# Side-chain changes in a nanobody against an archaeal KEOPS subunit

Target, an archaeal KEOPS complex subunit (possibly a single domain): MPEYSAEIRIFFSSEEEAEIALKAVSLELGQEFERNSKSSAGVEGSSVLLKVVAENATALKASVNSYLKLIGLTYDILGGNSYG

Starting nanobody: EVQLVESGGGLVQPGGSLRLSCAASGVNSRPIFAGWFRQAPGKGREFVATHDIEADGGRTNYADSVKGRFTISRDNAGNSVYLQMNSLRAEDTAVYYCLFILRNLRNPSRVWAYWGQGTQVTVSS

Folding the sequences together gives this model.
Amino acid sequence: MPEYSAEIRIFFSSEEEAEIALKAVSLELGQEFERNSKSSAGVEGSSVLLKVVAENATALKASVNSYLKLIGLTYDILGGNSYG
Amino acid sequence: EVQLVESGGGLVQPGGSLRLSCAASGVNSRPIFAGWFRQAPGKGREFVATHDIEADGGRTNYADSVKGRFTISRDNAGNSVYLQMNSLRAEDTAVYYCLFILRNLRNPSRVWAYWGQGTQVTVSS
Repeated sequence: MPEYSAEIRIFFSSEEEAEIALKAVSLELGQEFERNSKSSAGVEGSSVLLKVVAENATALKASVNSYLKLIGLTYDILGGNSYG
Repeated sequence: EVQLVESGGGLVQPGGSLRLSCAASGVNSRPIFAGWFRQAPGKGREFVATHDIEADGGRTNYADSVKGRFTISRDNAGNSVYLQMNSLRAEDTAVYYCLFILRNLRNPSRVWAYWGQGTQVTVSS
């Protein structure tokens, strides 16, 4: 059975900022990760890591876009890099 | 692998109380953030309560709909979090899920989020 997946690493300027980002998004992400036991989220050092697995490309794209939007808002608030 | 087990759900009359528990098992980790969220049939998930354990001295936050009726707490010595639910109403009927964000004790730079399987709360006459 085909699976579609993405691994996303987002760099913050500190471990504290990465952890705040994870806290800010985790409640919103919980239902999606629960239904998809292969998906996960965490911090390693100063990076947020998202591993997203979906059954089709459309679902994968929707999930990734939603998660990036939430993390992007946290990243902008913390004064991290943004698109110039 | 970390697993979270919720318990304490059930059937209760309006105005009643329940206490939900969530325990993390099989881990060399400690909680830095805990939360509860819920999902009623046919509705989206909503945040209920959070406890930011490690940063800022243990701040708690509540959704407006439960403020004053629900209290999040935890066992300082263990990996358990609780939700005391008082003055329950029919609209509190939902599956309740816990969230832990755990710091690895052997590699403290690794912090990972885990979500529970859910426990049913039904408030009905």

The target site has a helical part, including Glu19, Leu22, Lys23 and Leu27, and a strand part, including Ser40 to Glu44. The binder's CDR1, CDR2 and framework meet the helical part, while CDR3 spans both. Numbering is sequential along each chain, not by an antibody scheme.

All structures and outcomes here come from prediction, and none from experiment. Each step changes binder residues in the current lead, initially the starting nanobody, and is judged against that lead.

## Step 1: p.Asp52Ser and p.Ser109Val

Asp52 in CDR2 forms a salt bridge with target Lys23. Ser109 in CDR3 hydrogen-bonds to target Glu15 and, through its backbone, to target Gly45. Predicted binding is greatly reduced, and the pair is dropped. No reliable pose emerges; losing either the charge or the hydroxyl could be responsible.

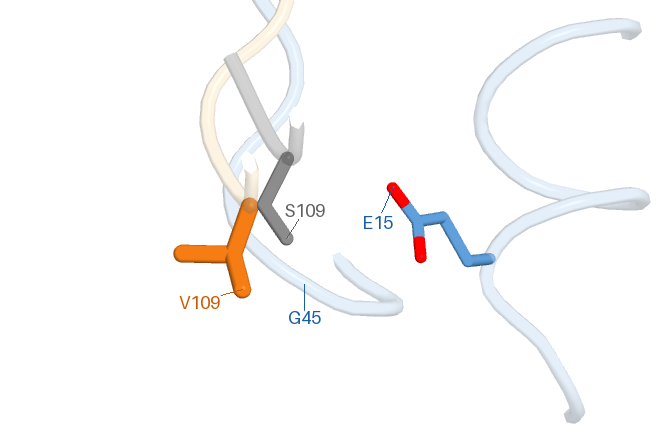
The p.Ser109Val change beside target Glu15 and Gly45, with the old side chain gray, the new one orange and target residues blue. Here and below, any dashes link polar atoms that lie close in one sampled model; some don't hold up in repeat predictions, and the text doesn't count them.

## Step 2: p.Ile101Tyr and p.Val111Ile

In CDR3, Ile101 rests on target Leu22 and Lys23, while Val111 touches target Glu19 and pairs its backbone with target Val43. The modelled interaction gets stronger, and this variant becomes the current lead.

Tyr101 keeps the packing, reaches target Leu29 and hydrogen-bonds to the backbone of target Leu22. Ile111 adds packing on target Val43, and several framework contacts rearrange. Tyrosine plausibly suits this spot because its ring covers nonpolar atoms while its hydroxyl finds a polar partner, although either change could contribute.

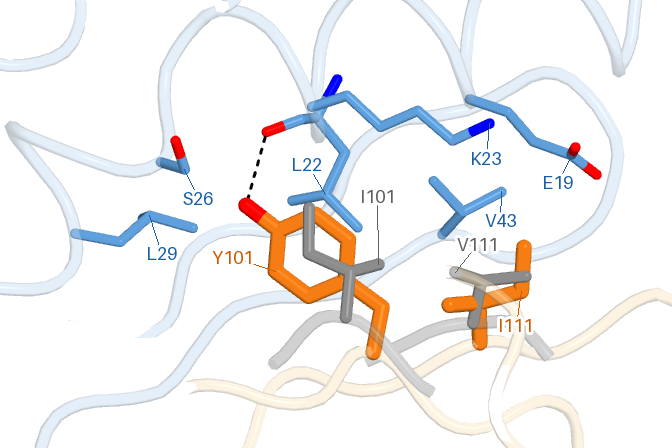
The p.Ile101Tyr and p.Val111Ile changes among target Glu19, Leu22, Lys23, Ser26, Leu29 and Val43.

## Step 3: p.Ser109Asn and p.Ala113Leu

Ser109 bonds to target Glu15 and Gly45, and Ala113 in CDR3 makes a backbone hydrogen bond with target Ala41. The pair is predicted to be very harmful and is discarded. The binder cannot be placed with confidence. Larger side chains may crowd the close approach that backbone pairing requires.

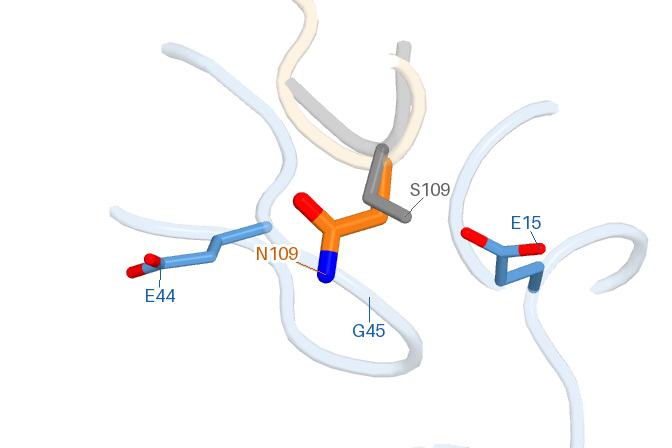
The p.Ser109Asn change near target Glu15, Glu44 and Gly45.

## Step 4: p.Phe33Pro and p.Ala113Asn

Binder Phe33 in CDR1 lies against target Lys23 and Ser26; Ala113 pairs with target Ala41. The modelled interaction gets much weaker, so the current lead stays. With no dependable pose, the cause is uncertain: proline may distort CDR1, or asparagine may fit poorly beside the strand.

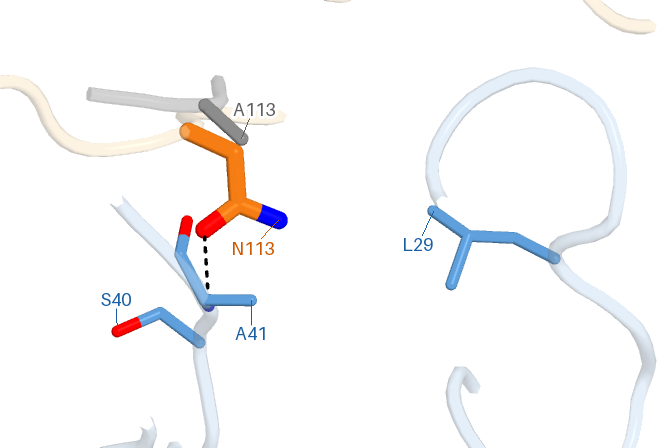
The p.Ala113Asn change near target Leu29, Ser40 and Ala41.

## Step 5: p.Ile32Thr and p.Ile111Val

Ile32 in CDR1 only grazes target Lys23. Ile111 packs against target Glu19 and Val43 and shares a backbone bond with the latter. Predicted binding is improved, making this the current lead, with Tyr101 retained.

Thr32 has no persistent target contact, and the restored Val111 keeps just the backbone bond. Framework Arg45 gains packing on target Leu27. These contacts do not readily explain the gain, but the extra packing of Ile111 appears dispensable.

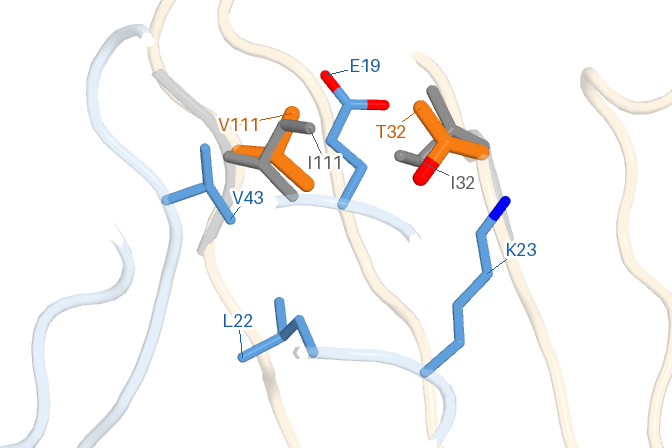
The p.Ile111Val and p.Ile32Thr changes with target Glu19, Leu22, Lys23 and Val43.

## Step 6: p.Tyr101Leu and p.Arg106Glu

Tyr101 packs on target Leu22 and Lys23 and bonds to the Leu22 backbone; Arg106 in CDR3 has no lasting target contact. The modelled interaction gets weaker, and neither change is kept.

Leu101 preserves the packing but loses the hydrogen bond, and framework contacts with target Ser26, Leu27 and Leu29 fall away. Glu106 also makes no steady contact. The missing bond is a likely cause, though reversing a charge near an acidic surface could matter too.

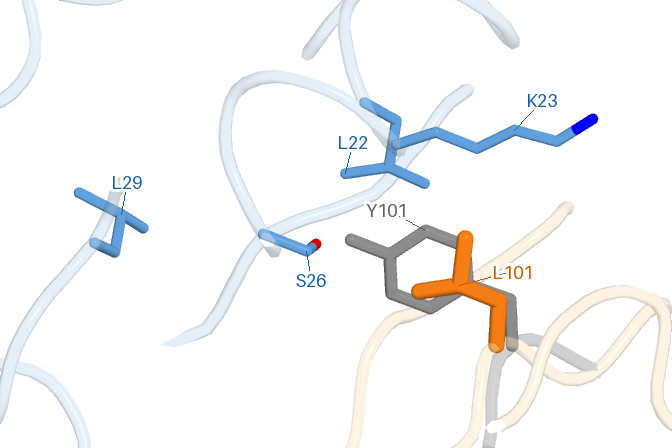
The p.Tyr101Leu change among target Leu22, Lys23, Ser26 and Leu29.

## Step 7: p.Phe33Ile and p.Arg103Lys

Binder Phe33 covers target Lys23, and Arg103 in CDR3 forms a salt bridge with target Glu19. Predicted binding is sharply reduced, leaving the current lead in place. No credible pose results. Lysine preserves the charge, so arginine's reach and geometry, or the aromatic ring at 33, may be important.

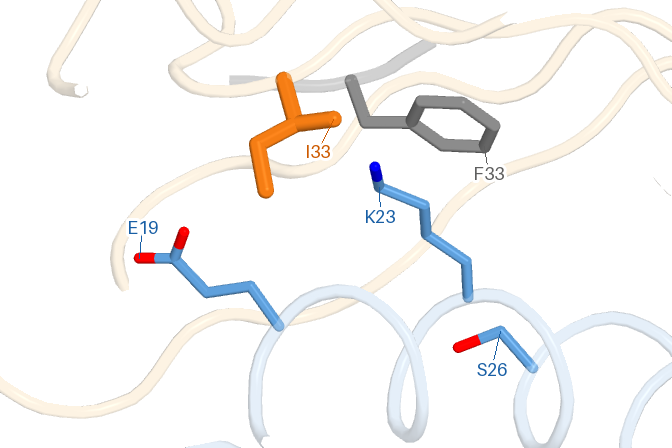
The p.Phe33Ile change near target Glu19, Lys23 and Ser26.

## Step 8: p.Arg110Ser and p.Trp112Asn

In CDR3, Arg110 packs and forms a salt bridge with target Glu44, while Trp112 lies across target Ser40, Ala41, Gly42 and Leu49. This combination is predicted to be severely harmful and is rejected. The pose becomes uncertain, probably because small polar residues replace neither the charge pair nor the broad ring.

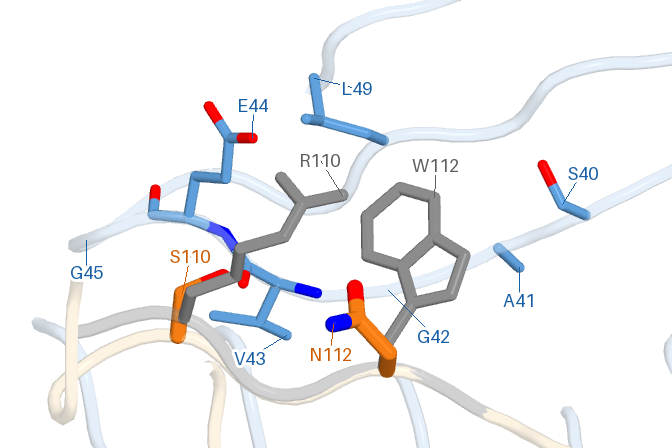
The p.Trp112Asn and p.Arg110Ser changes, laid onto the earlier design's pose, with target Ser40 to Gly45 and Leu49.

## Step 9: p.Phe33Glu and p.Arg110His

Binder Phe33 leans on target Lys23, and Arg110 pairs with target Glu44. Predicted binding is reduced, so the current lead stands.

Glu33 makes a new salt bridge with target Lys23, but binder Asp52 stops packing on that lysine. His110 still touches target Glu44, without a salt bridge. The new charge pair apparently fails to repay what is lost.

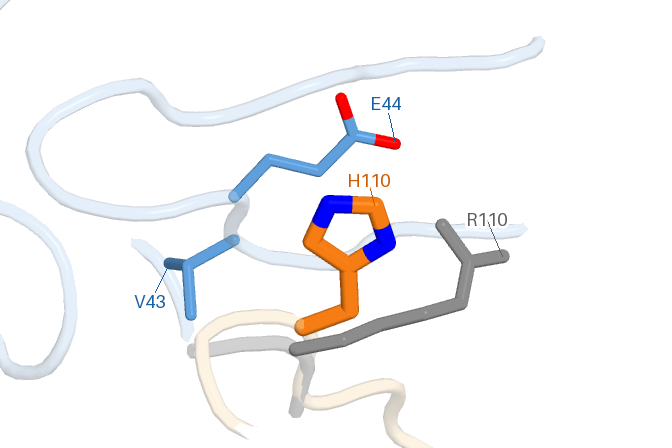
The p.Arg110His change beside target Val43 and Glu44.

## Step 10: p.Tyr101Leu and p.Arg110His

Tyr101 bonds to the backbone of target Leu22, and Arg110 to the carboxylate of target Glu44. The pair is predicted to be harmful and is set aside.

Both replacements keep their packing but lose the polar interaction. The same framework contacts disappear as in step 6, which points to the shared Leu101 as the source of that rearrangement.

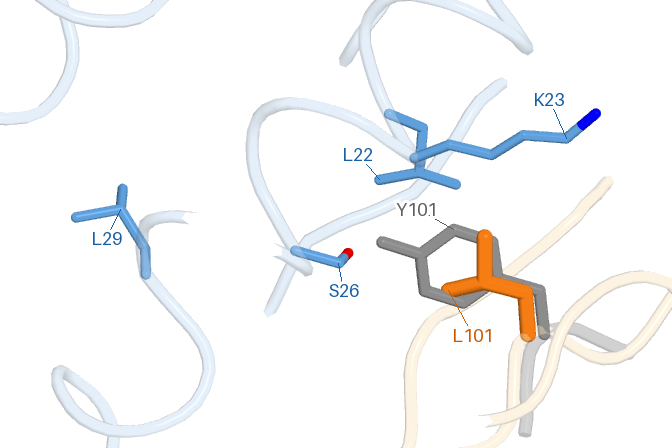
The p.Tyr101Leu change with target Leu22, Lys23, Ser26 and Leu29.

## Step 11: p.Asp52Lys and p.Trp112Tyr

Asp52 pairs with target Lys23, and Trp112 covers the target strand around Gly42. The modelled interaction gets far weaker, and the changes are abandoned. No pose is trustworthy. Lys52 would face a like charge, while tyrosine offers a smaller ring system than tryptophan.

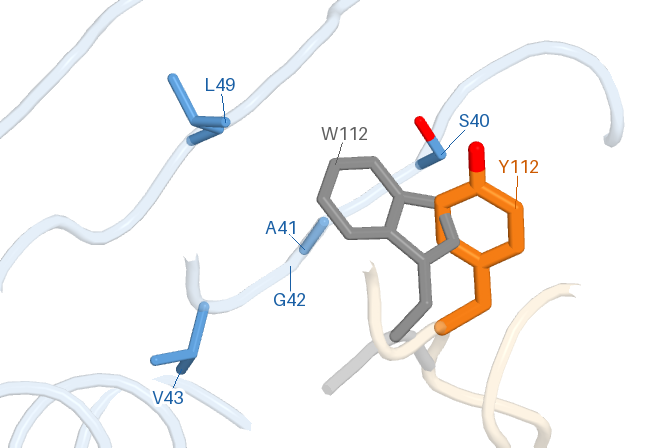
The p.Trp112Tyr change over target Ser40 to Val43 and Leu49.

## Step 12: p.Ser109Tyr and p.Trp112Leu

In the current lead, Ser109 holds target Gly45 through its backbone, and Trp112 packs on target Ser40 to Gly42 and Leu49. Predicted binding is heavily reduced; neither change survives. The model settles on no arrangement. Tyrosine may be too bulky at 109, or leucine too small to cover the strand.

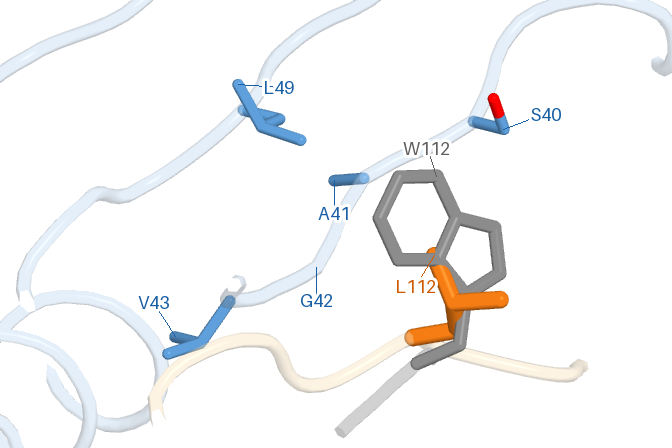
The p.Trp112Leu change, laid onto the earlier design's pose, with target Ser40 to Val43 and Leu49.

## Step 13: p.Trp112Phe and p.Ala113Pro

Trp112 lies over the target strand, and Ala113 bonds to it at target Ala41. Together the changes are predicted to be highly harmful and are not kept. There is no confident placement. Proline lacks an amide hydrogen and could disrupt strand pairing, so phenylalanine's own effect remains unknown.

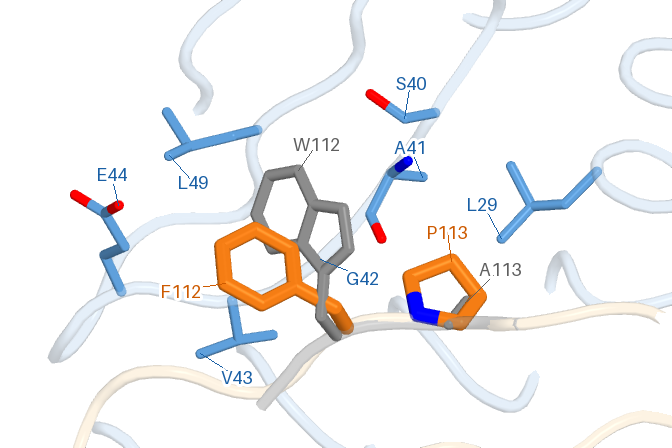
The p.Trp112Phe and p.Ala113Pro changes, laid onto the earlier design's pose, with target Leu29, Ser40 to Glu44 and Leu49.

## Step 14: p.Tyr101His and p.Val111Thr

Tyr101 bonds to the backbone of target Leu22, and Val111 to that of target Val43. The modelled interaction gets weaker, and the current lead is retained.

His101 still packs on target Leu22 and Lys23 but hydrogen-bonds to target Ser26 instead, while Thr111 keeps the backbone pairing. The pose shifts, and binder Arg45 loses its bond to target Gly30. The shorter histidine may be unable to anchor the helix as tyrosine does.

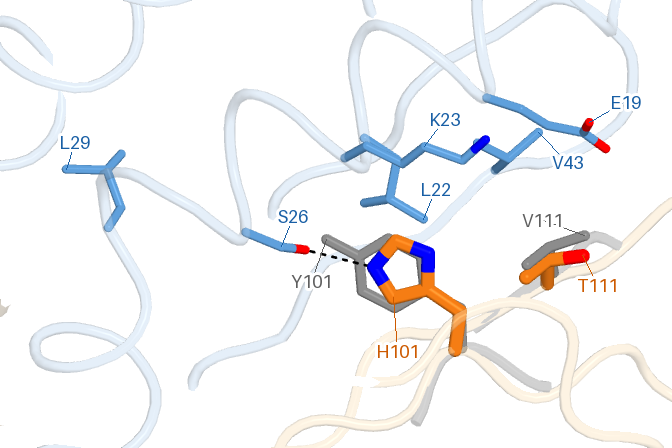
The p.Tyr101His and p.Val111Thr changes among target Glu19, Leu22, Lys23, Ser26, Leu29 and Val43.

## Step 15: p.Ser109Gln and p.Val111Trp

Ser109 and Val111 pair their backbones with target Gly45 and Val43, respectively. Predicted binding is drastically reduced, and the variant is dropped. It has no reliable pose. Both replacements are larger and could push CDR3 off the strand.

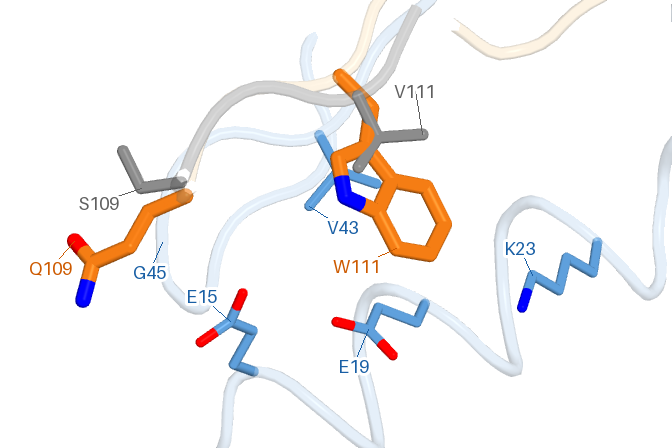
The p.Val111Trp and p.Ser109Gln changes near target Glu15, Glu19, Lys23, Val43 and Gly45.

## Step 16: p.Tyr101Glu and p.Trp112Leu

Tyr101 sits on target Leu22 and Lys23, and Trp112 on the target strand. The modelled interaction gets much weaker, so both stay as they were. No convincing complex emerges. Removing both rings probably loosens the hold on helix and strand together.

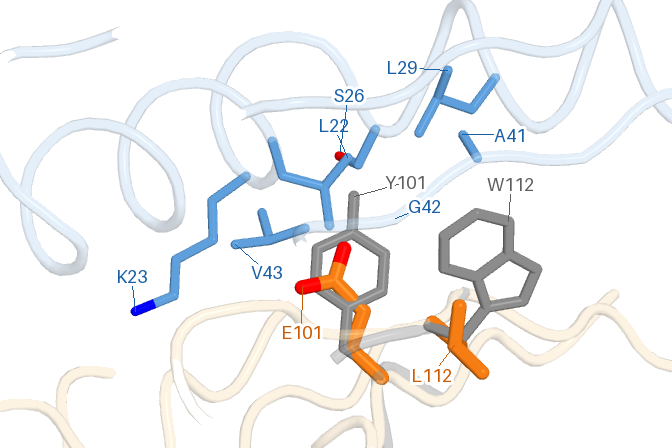
The p.Trp112Leu and p.Tyr101Glu changes, laid onto the earlier design's pose, with target Leu22, Lys23, Ser26, Leu29 and Ala41 to Val43.

## Step 17: p.Phe33Trp and p.Trp112Gln

Binder Phe33 touches target Lys23, and Trp112 spans target Ser40 to Gly42 and Leu49. The pair is predicted to be very harmful and is discarded. The binder's position is unresolved. Flexible, polar glutamine seems a poor substitute for a flat ring, though Trp33 could also cause crowding.

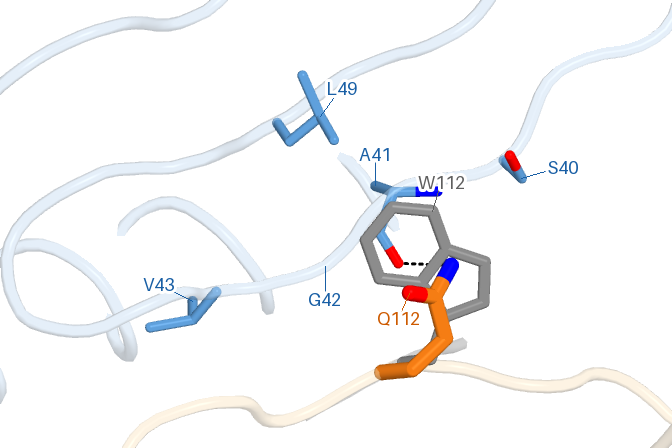
The p.Trp112Gln change over target Ser40 to Val43 and Leu49.

## Step 18: p.Phe33Met and p.Val111Ile

Binder Phe33 packs on target Lys23, while Val111 pairs with the backbone of target Val43. Predicted binding is reduced, and the current lead holds.

Met33 only brushes the lysine. Ile111 keeps the backbone bond and adds packing on target Glu19. Since isoleucine was tolerated in step 2, the lost ring is a plausible cause, although step 5 leaves room for a preference for valine.

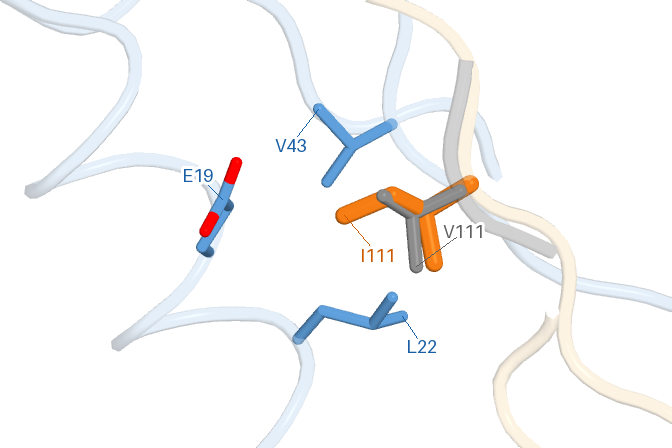
The p.Val111Ile change beside target Glu19, Leu22 and Val43.

## Step 19: p.Tyr101Phe and p.Arg103Gly

Tyr101 hydrogen-bonds to target Leu22, and Arg103 forms a salt bridge with target Glu19. The modelled interaction gets far weaker, and neither change is adopted. No dependable pose remains. The hydroxyl and the charge are removed together, and glycine may loosen the loop, so their effects cannot be separated.

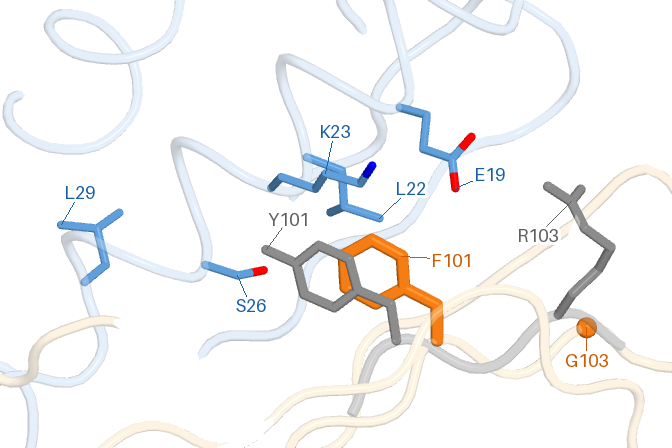
The p.Tyr101Phe and p.Arg103Gly changes near target Glu19, Leu22, Lys23, Ser26 and Leu29.

## The resulting design and what the target wants

The best design comes from step 5 and differs from the start by p.Ile32Thr and p.Ile101Tyr. Its predicted binding is improved over the start, and the interface is modelled with moderate confidence.

Final nanobody: EVQLVESGGGLVQPGGSLRLSCAASGVNSRPTFAGWFRQAPGKGREFVATHDIEADGGRTNYADSVKGRFTISRDNAGNSVYLQMNSLRAEDTAVYYCLFYLRNLRNPSRVWAYWGQGTQVTVSS

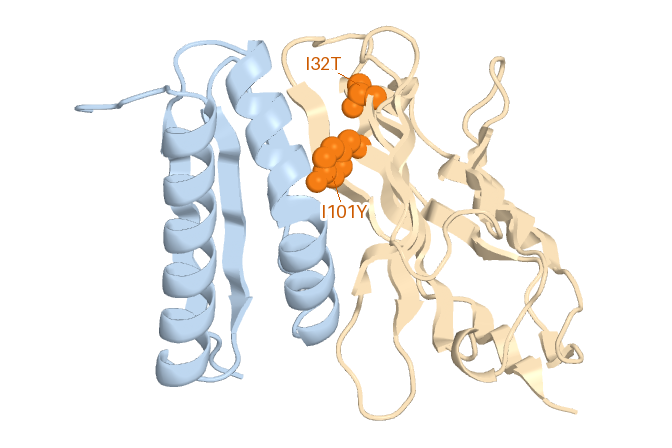
The whole final complex, with the target pale blue, the binder pale orange and side chains that differ from the start as orange spheres.

Because the changes come in pairs, preferences at single positions are inferences. Along the target strand, the predictions favor backbone pairing through compact binder residues: Ser109, Val111 and Ala113. They also favor Trp112, whose broad ring can lie flat where target Gly42 has no side chain. Every variant replacing it loses a reliable pose.

On the helical part, they favor binder Tyr101, which combines packing with a bond to the target Leu22 backbone, and binder Phe33 against target Lys23. Framework Phe37, Arg45 and Trp115 extend this contact, though none was varied. Complementary charges complete the interface, with binder Asp52, Arg103 and Arg110 facing target Lys23, Glu19 and Glu44, respectively.

The predictions argue against removing these charges or rings, adding bulk at binder positions 109 and 113, and placing tryptophan at 111 or proline in the paired strand. A new contact elsewhere need not make up for such a loss.